Engineer: The target is the bacterial twitching motility protein PilT: MFVKAIVGRKGSGKTPIMLDQVESLANDKDSNIVFIEYGKTVDRILPHSVRLIDITEYPVRGYGQLIAFLAGMNAKDYDISHIFIDSLLKIADDYDRDHLDEFLLSLEKFAQRADVEITISISADRQDMTEESLRFLER

The starting nanobody is: QLQLVESGGGLVQAGGSMRLSCAASGFIEYAEMGWHRQAPGKQRELVAKILLVFIDYDDSVKGRFTISRDNTKNTVYLQMNSLKVEDTAVYYCAAPVAVGFKFEEYWGQGTQVTVSS

Structure prediction before any mutation:
């Protein structure tokens, strides 16, 4: 699978886990990494090679517009190897579980076609997620 | 540069049906394609939009209009059923397309739809 999800309640350490992965990947000079945040919430200094994007500076709201934004980046820079998306549900502004399922399936199809690995964070309880969404959990 | 060309408009009686097409000059699979309309003396309004499986309609057309796409033809459609006189407008195809870190908005020239009573 090209898409992996980190799931947990707010404050459960999802962002630090993602940032640790980014820092590890940044040691590989073949990696081209984009980290998408909602607001200026990253509180550590990332390697200069990592592109940090605050999605709130762009007219992006909802699952569909987020995928369109990713496609626009990939069309301009097809060398992107990894995308990290923090705070998915805030970006989507959509808490419908079926919409999340459709998004994850669409994102996986996009990621496979673009040959890009995507890691997302989801502020949720696992018990509130569908069986389809739980397939994307990182172990 | 993306070019959008609408077709399929014309005169139709109230209660009738019409299908609009929007042909794109380029790849549209990950573009948020939309139909907008502008009635005489009114502001342009969103009618329907589609991106992948995500579809949204204005409340005034729900249940009557259906947006769809054929990515192999780079074409978006608007099927309009149970047409009303108030649906009379110029219909525009539009796509806000992300290019790098900017959204660029592409519009067609429009096609007239006239619904007679």
């Amino acid at each position: 699978m090209f898409v992996k999800a980190i799931v947990g309640r707010k404050g459960s350490g999802k962002t630090p886990i993602m940032l640790d992965q980014v820092e590890s990947l940044a040691n590989d000079k073949d990696s081209n990494i984009v980290f998408i945040e909602y607001g200026k919430t990253v509180d550590r200094i990332l390697p200069h090679s990592v592109r940090l994007i605050d999605i709130t500076e762009y007219p992006v709201r909802g699952y569909g517009q987020l995928i369109a934004f990713l496609a626009g980046m990939n069309a301009k820079d097809y060398d992107i190897s990894h995308i990290f998306i923090d705070s998915l549900l805030k970006i989507a502004d959509d808490y419908d579980r079926d919409h999340l399922d459709e998004f994850l399936l669409s994102l996986e199809k996009f990621a496979q076609r673009a040959d890009v690995e995507i890691t997302i964070s989801i502020s949720a309880d696992r018990q509130d997620m569908t069986e389809e969404s739980l397939r994307f959990l990182e172990r | 540069q993306l070019q959008l060309v609408e077709s399929g408009g014309g005169l139709v009686q109230a209660g009738g049906s019409m299908r609009l097409s929007c042909a794109a000059s380029g790849f549209i699979e990950y573009a948020e394609m939309g139909w907008h309309r502008q009635a005489p003396g009114k502001q342009r309004e969103l009618v329907a939009k589609i991106l992948l499986v995500f579809i949204d309609y204005d409340d005034s057309v729900k249940g009557r209009f259906t947006i769809s796409r054929d990515n192999t033809k780079n074409t978006v459609y608007l099927q309009m059923n149970s047409l009303k006189v108030e649906d009379t407008a110029v219909y525009y195809c539009a796509a806000p397309v992300a290019v790098g870190f900017k959204f660029e908005e592409y519009w067609g020239q429009g096609t007239q739809v006239t619904v007679s009573s």

How does it sit, numbering each chain sequentially rather than by an antibody scheme?

Analyst: It covers a largely helical surface. In CDR1, Glu29 forms a salt bridge with target Arg113, Tyr30 rests on target Ile67, Ala71 and Phe110, and Glu32 hydrogen-bonds to target Gln65. CDR2 lies against the helices carrying target Gly64 and Glu102. In CDR3, Gly100 makes a backbone hydrogen bond with target Gly72, while binder Phe101 and Phe103 cover mostly hydrophobic patches. All structures and outcomes here are computed predictions, with no experiment to confirm them.

Engineer: What does Y30R+K49D+L51R do in round one?

Analyst: It scores below the starting design, our reference. Binder Tyr30 loses the ring that covers a nonpolar patch, and binder Leu51 and Lys49, beside target Gly64 and Gln65, change charge. The variant cannot be placed reliably, perhaps because burying charges there is costly.

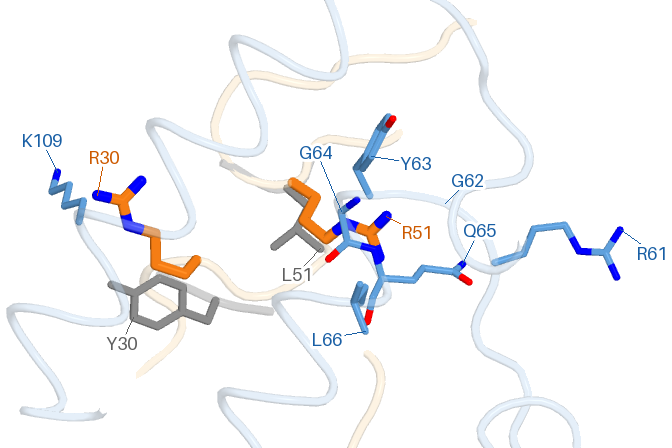
Y30R and L51R are overlaid on the reference pose near target Gly64, Gln65 and Lys109, with old side chains gray, new ones orange and target residues blue. These views use one predicted model apiece and draw its polar contacts as dashes; the description keeps to bonds found in a majority of the models.

Engineer: And V99I+E104G, both in CDR3?

Analyst: That pair underperforms in silico. Binder Val99 only grazes target Gly72, and binder Glu104 has no steady partner, so the old contacts don't explain why the pose becomes uncertain.

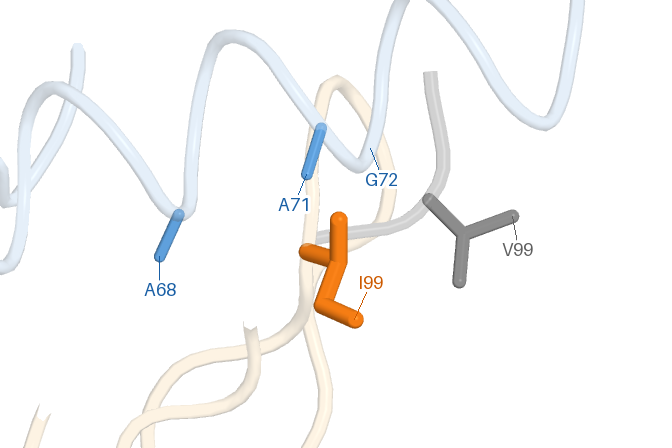
V99I is overlaid on the reference pose beside target Ala68, Ala71 and Gly72.

Engineer: Round three is L51S+A98N+G100Q.

Analyst: Predicted binding is weaker, with no dependable pose. Serine shortens the binder side chain lying on target Gly64, and asparagine puts a larger, polar group near target Ala68 and Phe69. Binder Gly100 bonds through its backbone, and glutamine may hinder that close approach, though the three effects can't be separated.

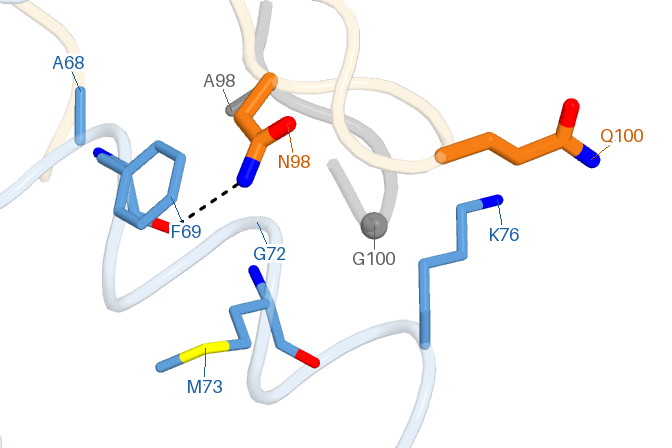
A98N and G100Q appear with target Ala68, Phe69, Gly72 and Met73.

Engineer: How about E29Y+E32Q+F101D?

Analyst: It is a poorer predicted binder than the reference, and its placement is unresolved. Tyrosine cannot keep the salt bridge to target Arg113, although glutamine could still hydrogen-bond to target Gln65. Binder Phe101 lies against target Arg51, Ile53, Tyr58 and Met73, and aspartate probably suits that greasy patch badly, despite the arginine.

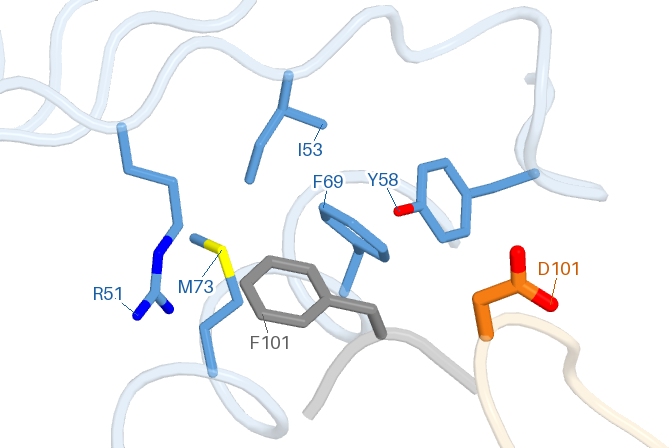
F101D is set on the reference pose among target Arg51, Ile53, Tyr58 and Met73.

Engineer: What comes of F54D+F101M in round five?

Analyst: It is inferior by the score. In CDR2, Phe54 nestles against the target's Tyr63, Gly64, Glu102 and Phe103. Aspartate removes the ring and may repel that glutamate. Methionine keeps binder position 101 hydrophobic, but without a trustworthy pose its fit is unknown.

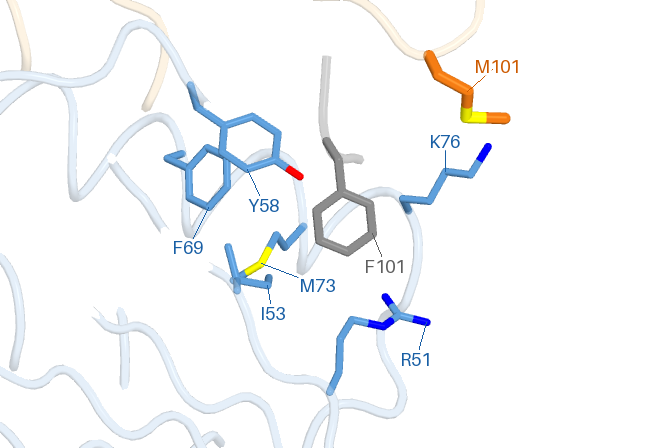
F101M is set on the reference pose near target Ile53, Tyr58, Phe69 and Met73.

Engineer: Next is Y30F+V99S.

Analyst: This scores below the reference and finds no clear orientation. Binder position 30 keeps the ring that meets target Ile67, Ala71 and Phe110 but loses its hydroxyl, while position 99, by target Gly72, turns small and polar. Either could matter, and the contacts don't say which.

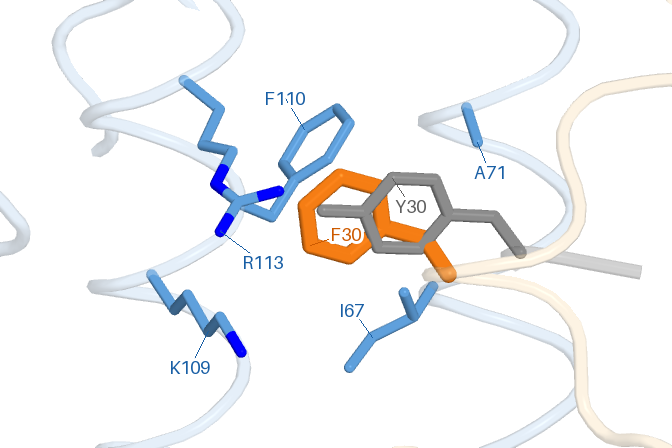
Y30F is shown with target Ile67, Ala71, Phe110 and Arg113.

Engineer: What happens with G100H+F101E?

Analyst: The result is a poorer predicted binder, with no well-defined pose. Histidine adds bulk where binder Gly100 bonds to the backbone of target Gly72. Glutamate, like the earlier aspartate, swaps the ring of binder Phe101 for a charge, which probably fits badly against target Ile53, Tyr58 and Met73. Either substitution could account for the loss.

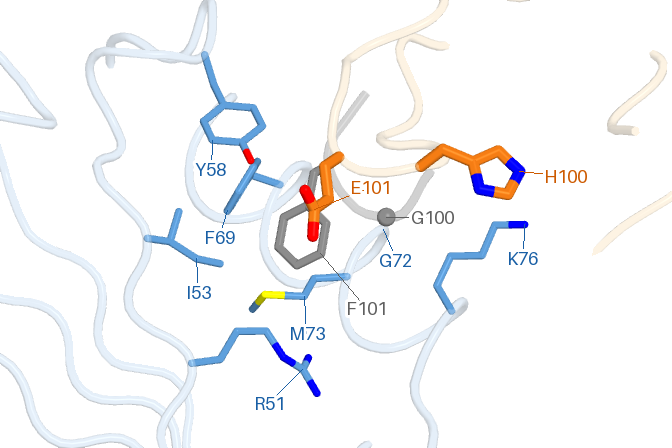
F101E and G100H are drawn with target Ile53, Tyr58, Gly72 and Met73.

Engineer: Round eight brings D56S+V97L+A98V.

Analyst: The variant underperforms in silico. Binder Asp56 and Val97 make no lasting target contact, while binder Ala98 brushes target Ala68, Phe69 and Gly72. Extra bulk might crowd that spot or reshape CDR3, but the modelled complex is too uncertain to show it.

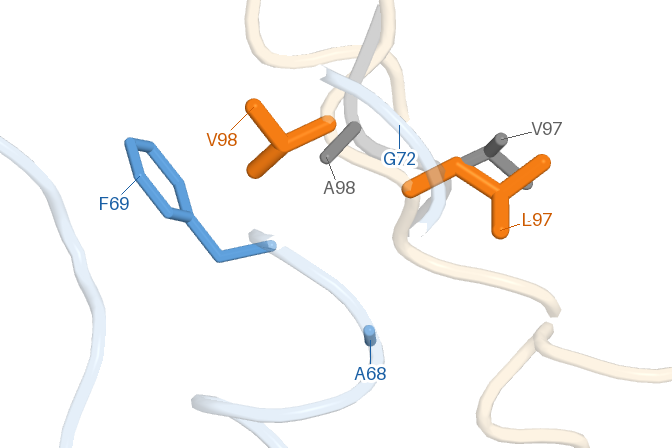
A98V and V97L are shown with target Ala68, Phe69 and Gly72.

Engineer: What about L51S+E104K?

Analyst: Predicted binding is weaker, and no settled pose emerges. Serine removes much of the nonpolar surface that binder Leu51 offers target Gly64, a plausible cost. The charge reversal at binder position 104 may also contribute, although it removes no steady contact.

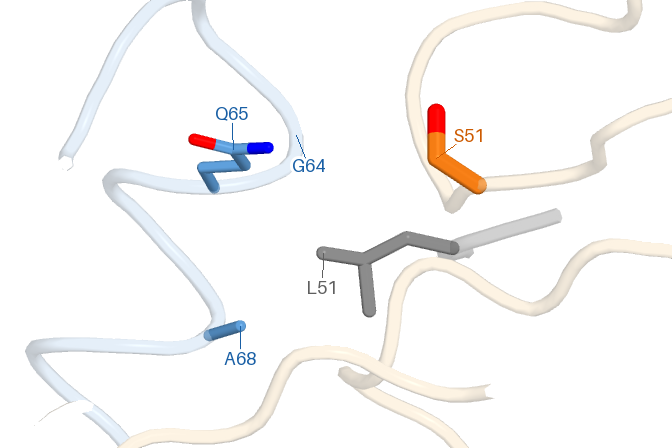
L51S appears beside target Gly64, Gln65 and Ala68.

Engineer: Round ten is V99I+F101L+E104G.

Analyst: That is a poorer predicted binder, with no reliable placement. Leucine offers a smaller hydrophobic group to the patch around target Tyr58 and Met73. However, the other two substitutions already underperform together, so this says little about leucine itself.

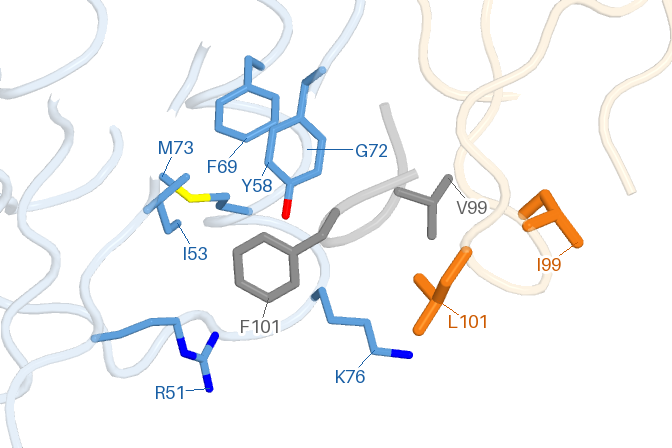
F101L and V99I are overlaid on the reference pose near target Tyr58, Gly72 and Met73.

Engineer: How does F27L+F103G fare?

Analyst: By the score, it is inferior to the reference, still the starting design. Binder Phe27 only skims target Arg113, but binder Phe103 covers target Pro59, Val60 and Phe69. Glycine removes that cover and may loosen CDR3, which seems the likelier reason the pose is no longer well defined.

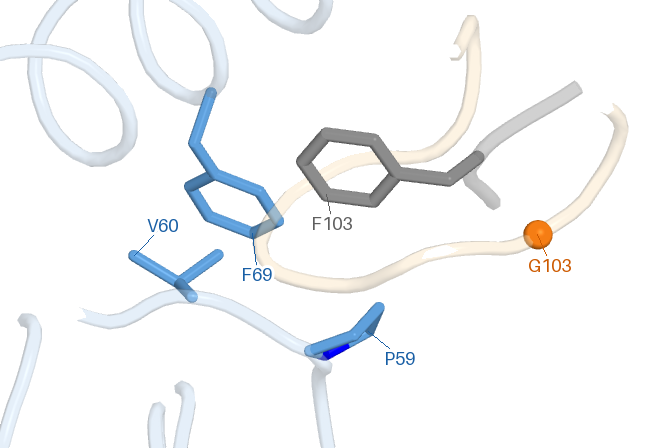
F103G is set on the reference pose by target Pro59, Val60 and Phe69.

Engineer: And V53P+A98V?

Analyst: It scores below the reference, without a convincing pose. Binder Val53 leans on target Glu102, and proline could distort the CDR2 backbone. Valine again adds bulk near target Ala68 and Phe69. Every enlargement of binder Ala98 so far accompanies a loss, though always alongside other substitutions.

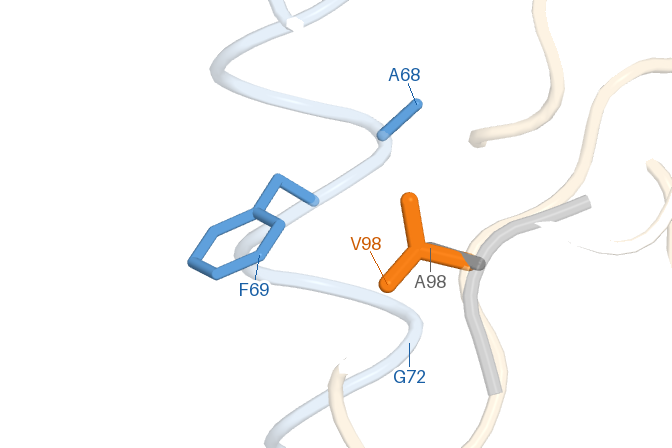
A98V is drawn with target Ala68, Phe69 and Gly72.

Engineer: The next round is F101L+F103W.

Analyst: This outperforms the starting design in silico and becomes the reference. Binder Leu101 keeps target Tyr58 and Met73, gives up Arg51 and Ile53, and picks up Phe69. Binder Trp103 keeps target Pro59 and Val60 and trades Phe69 for Ala68. Binder Leu51 also gains contact with target Gln65. The smaller aliphatic group and broader ring may share this hydrophobic surface better than two phenylalanines, but neither earns the credit alone.

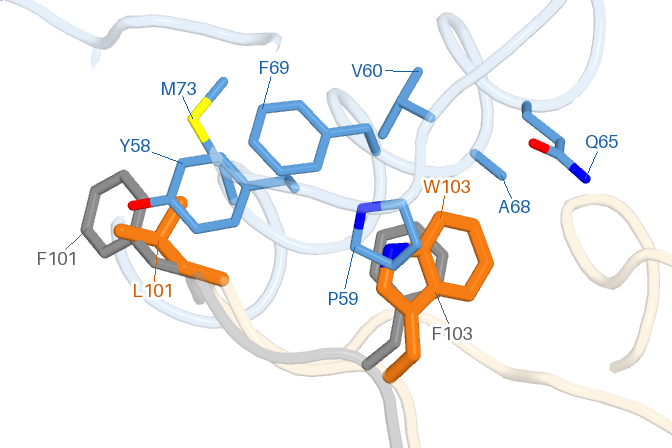
F101L and F103W are shown with target Tyr58, Pro59, Val60, Ala68, Phe69 and Met73.

Engineer: On that background, what does Y30L+L51V+L52W do?

Analyst: Predicted binding is far weaker, and the binder's position becomes uncertain. Binder Tyr30 and Leu52 both touch target Ile67, while binder Leu51 lies along target Gly64 and Gln65. All the replacements are hydrophobic, so shape probably matters here: leucine and valine may leave gaps, and tryptophan may not fit. None is carried forward.

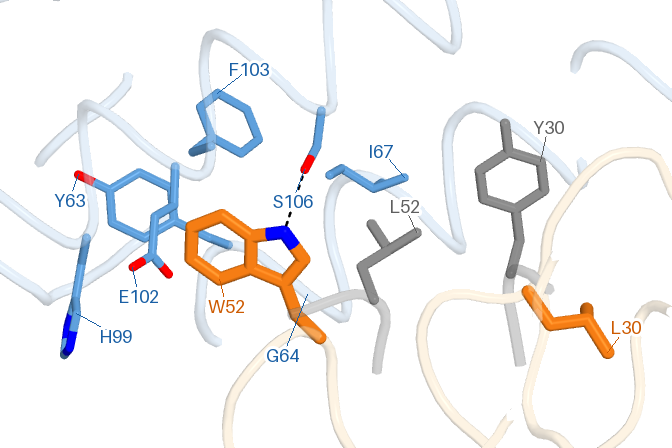
L52W and Y30L appear with target Tyr63, Ile67, Glu102 and Phe103.

Engineer: What about P96L+V99I+K102G?

Analyst: It scores far above the reference and replaces it. Binder Leu96 lightly touches target Gln65, where proline has no steady contact. Binder Ile99 grazes target Gly72 as valine does, and binder position 102 has no steady partner before or after. Elsewhere, binder Gly100 adds a backbone hydrogen bond to target Met73, and binder Trp103 reaches target Gln65, while binder Glu32 stops packing against that glutamine but keeps its hydrogen bond. Removing a proline and adding a glycine may let CDR3 settle more closely, though no substitution is isolated.

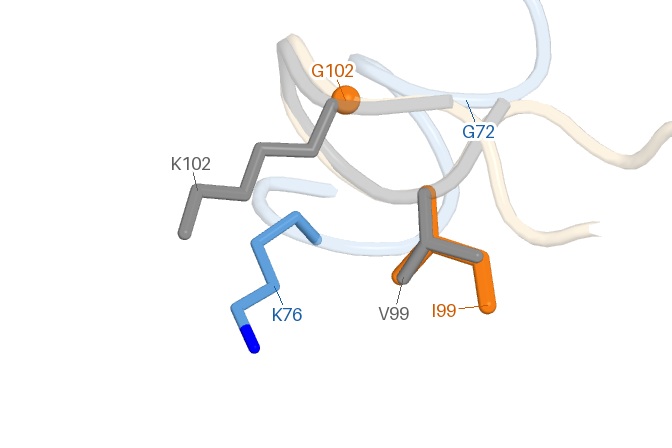
V99I and K102G are shown with target Gly72 and Lys76.

Engineer: Which design is best overall?

Analyst: The one carrying P96L+V99I+F101L+K102G+F103W, a far better predicted binder than the start, with a confidently modelled interface: QLQLVESGGGLVQAGGSMRLSCAASGFIEYAEMGWHRQAPGKQRELVAKILLVFIDYDDSVKGRFTISRDNTKNTVYLQMNSLKVEDTAVYYCAALVAIGLGWEEYWGQGTQVTVSS

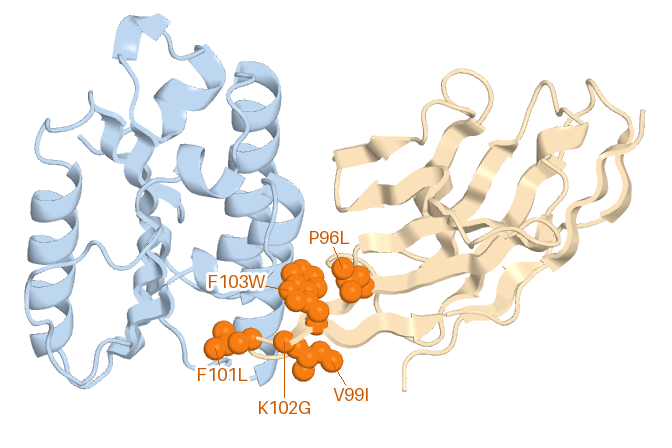
The whole final complex shows the target in pale blue and the binder in pale orange, with side chains that differ from the start as orange spheres.

Engineer: So what does this target want from a binder?

Analyst: The predictions favor a CDR3 that combines hydrophobic cover with backbone hydrogen bonds. That means Leu101 on target Tyr58, Phe69 and Met73, Trp103 on target Pro59, Gln65 and Ala68, and Gly100 bonded to target Gly72 and Met73. Binder Leu96, Ile99 and Gly102 are favored as a set, possibly for loop shape.

In CDR1, they favor keeping acidic Glu29 opposite target Arg113, Glu32 bonded to target Gln65, and aromatic Tyr30 over target Ile67, Ala71 and Phe110. In CDR2, they favor aliphatic side chains at positions 51 to 53, with the Phe54 ring against target Tyr63 and Phe103.

Because every round combines substitutions, the warnings are inferences. The predictions argue against charges at binder positions 30, 51, 54 and 101, enlarging Ala98 or Gly100, shrinking Leu51, stripping the ring from position 103, and replacing Glu104 merely because it lacks a steady contact.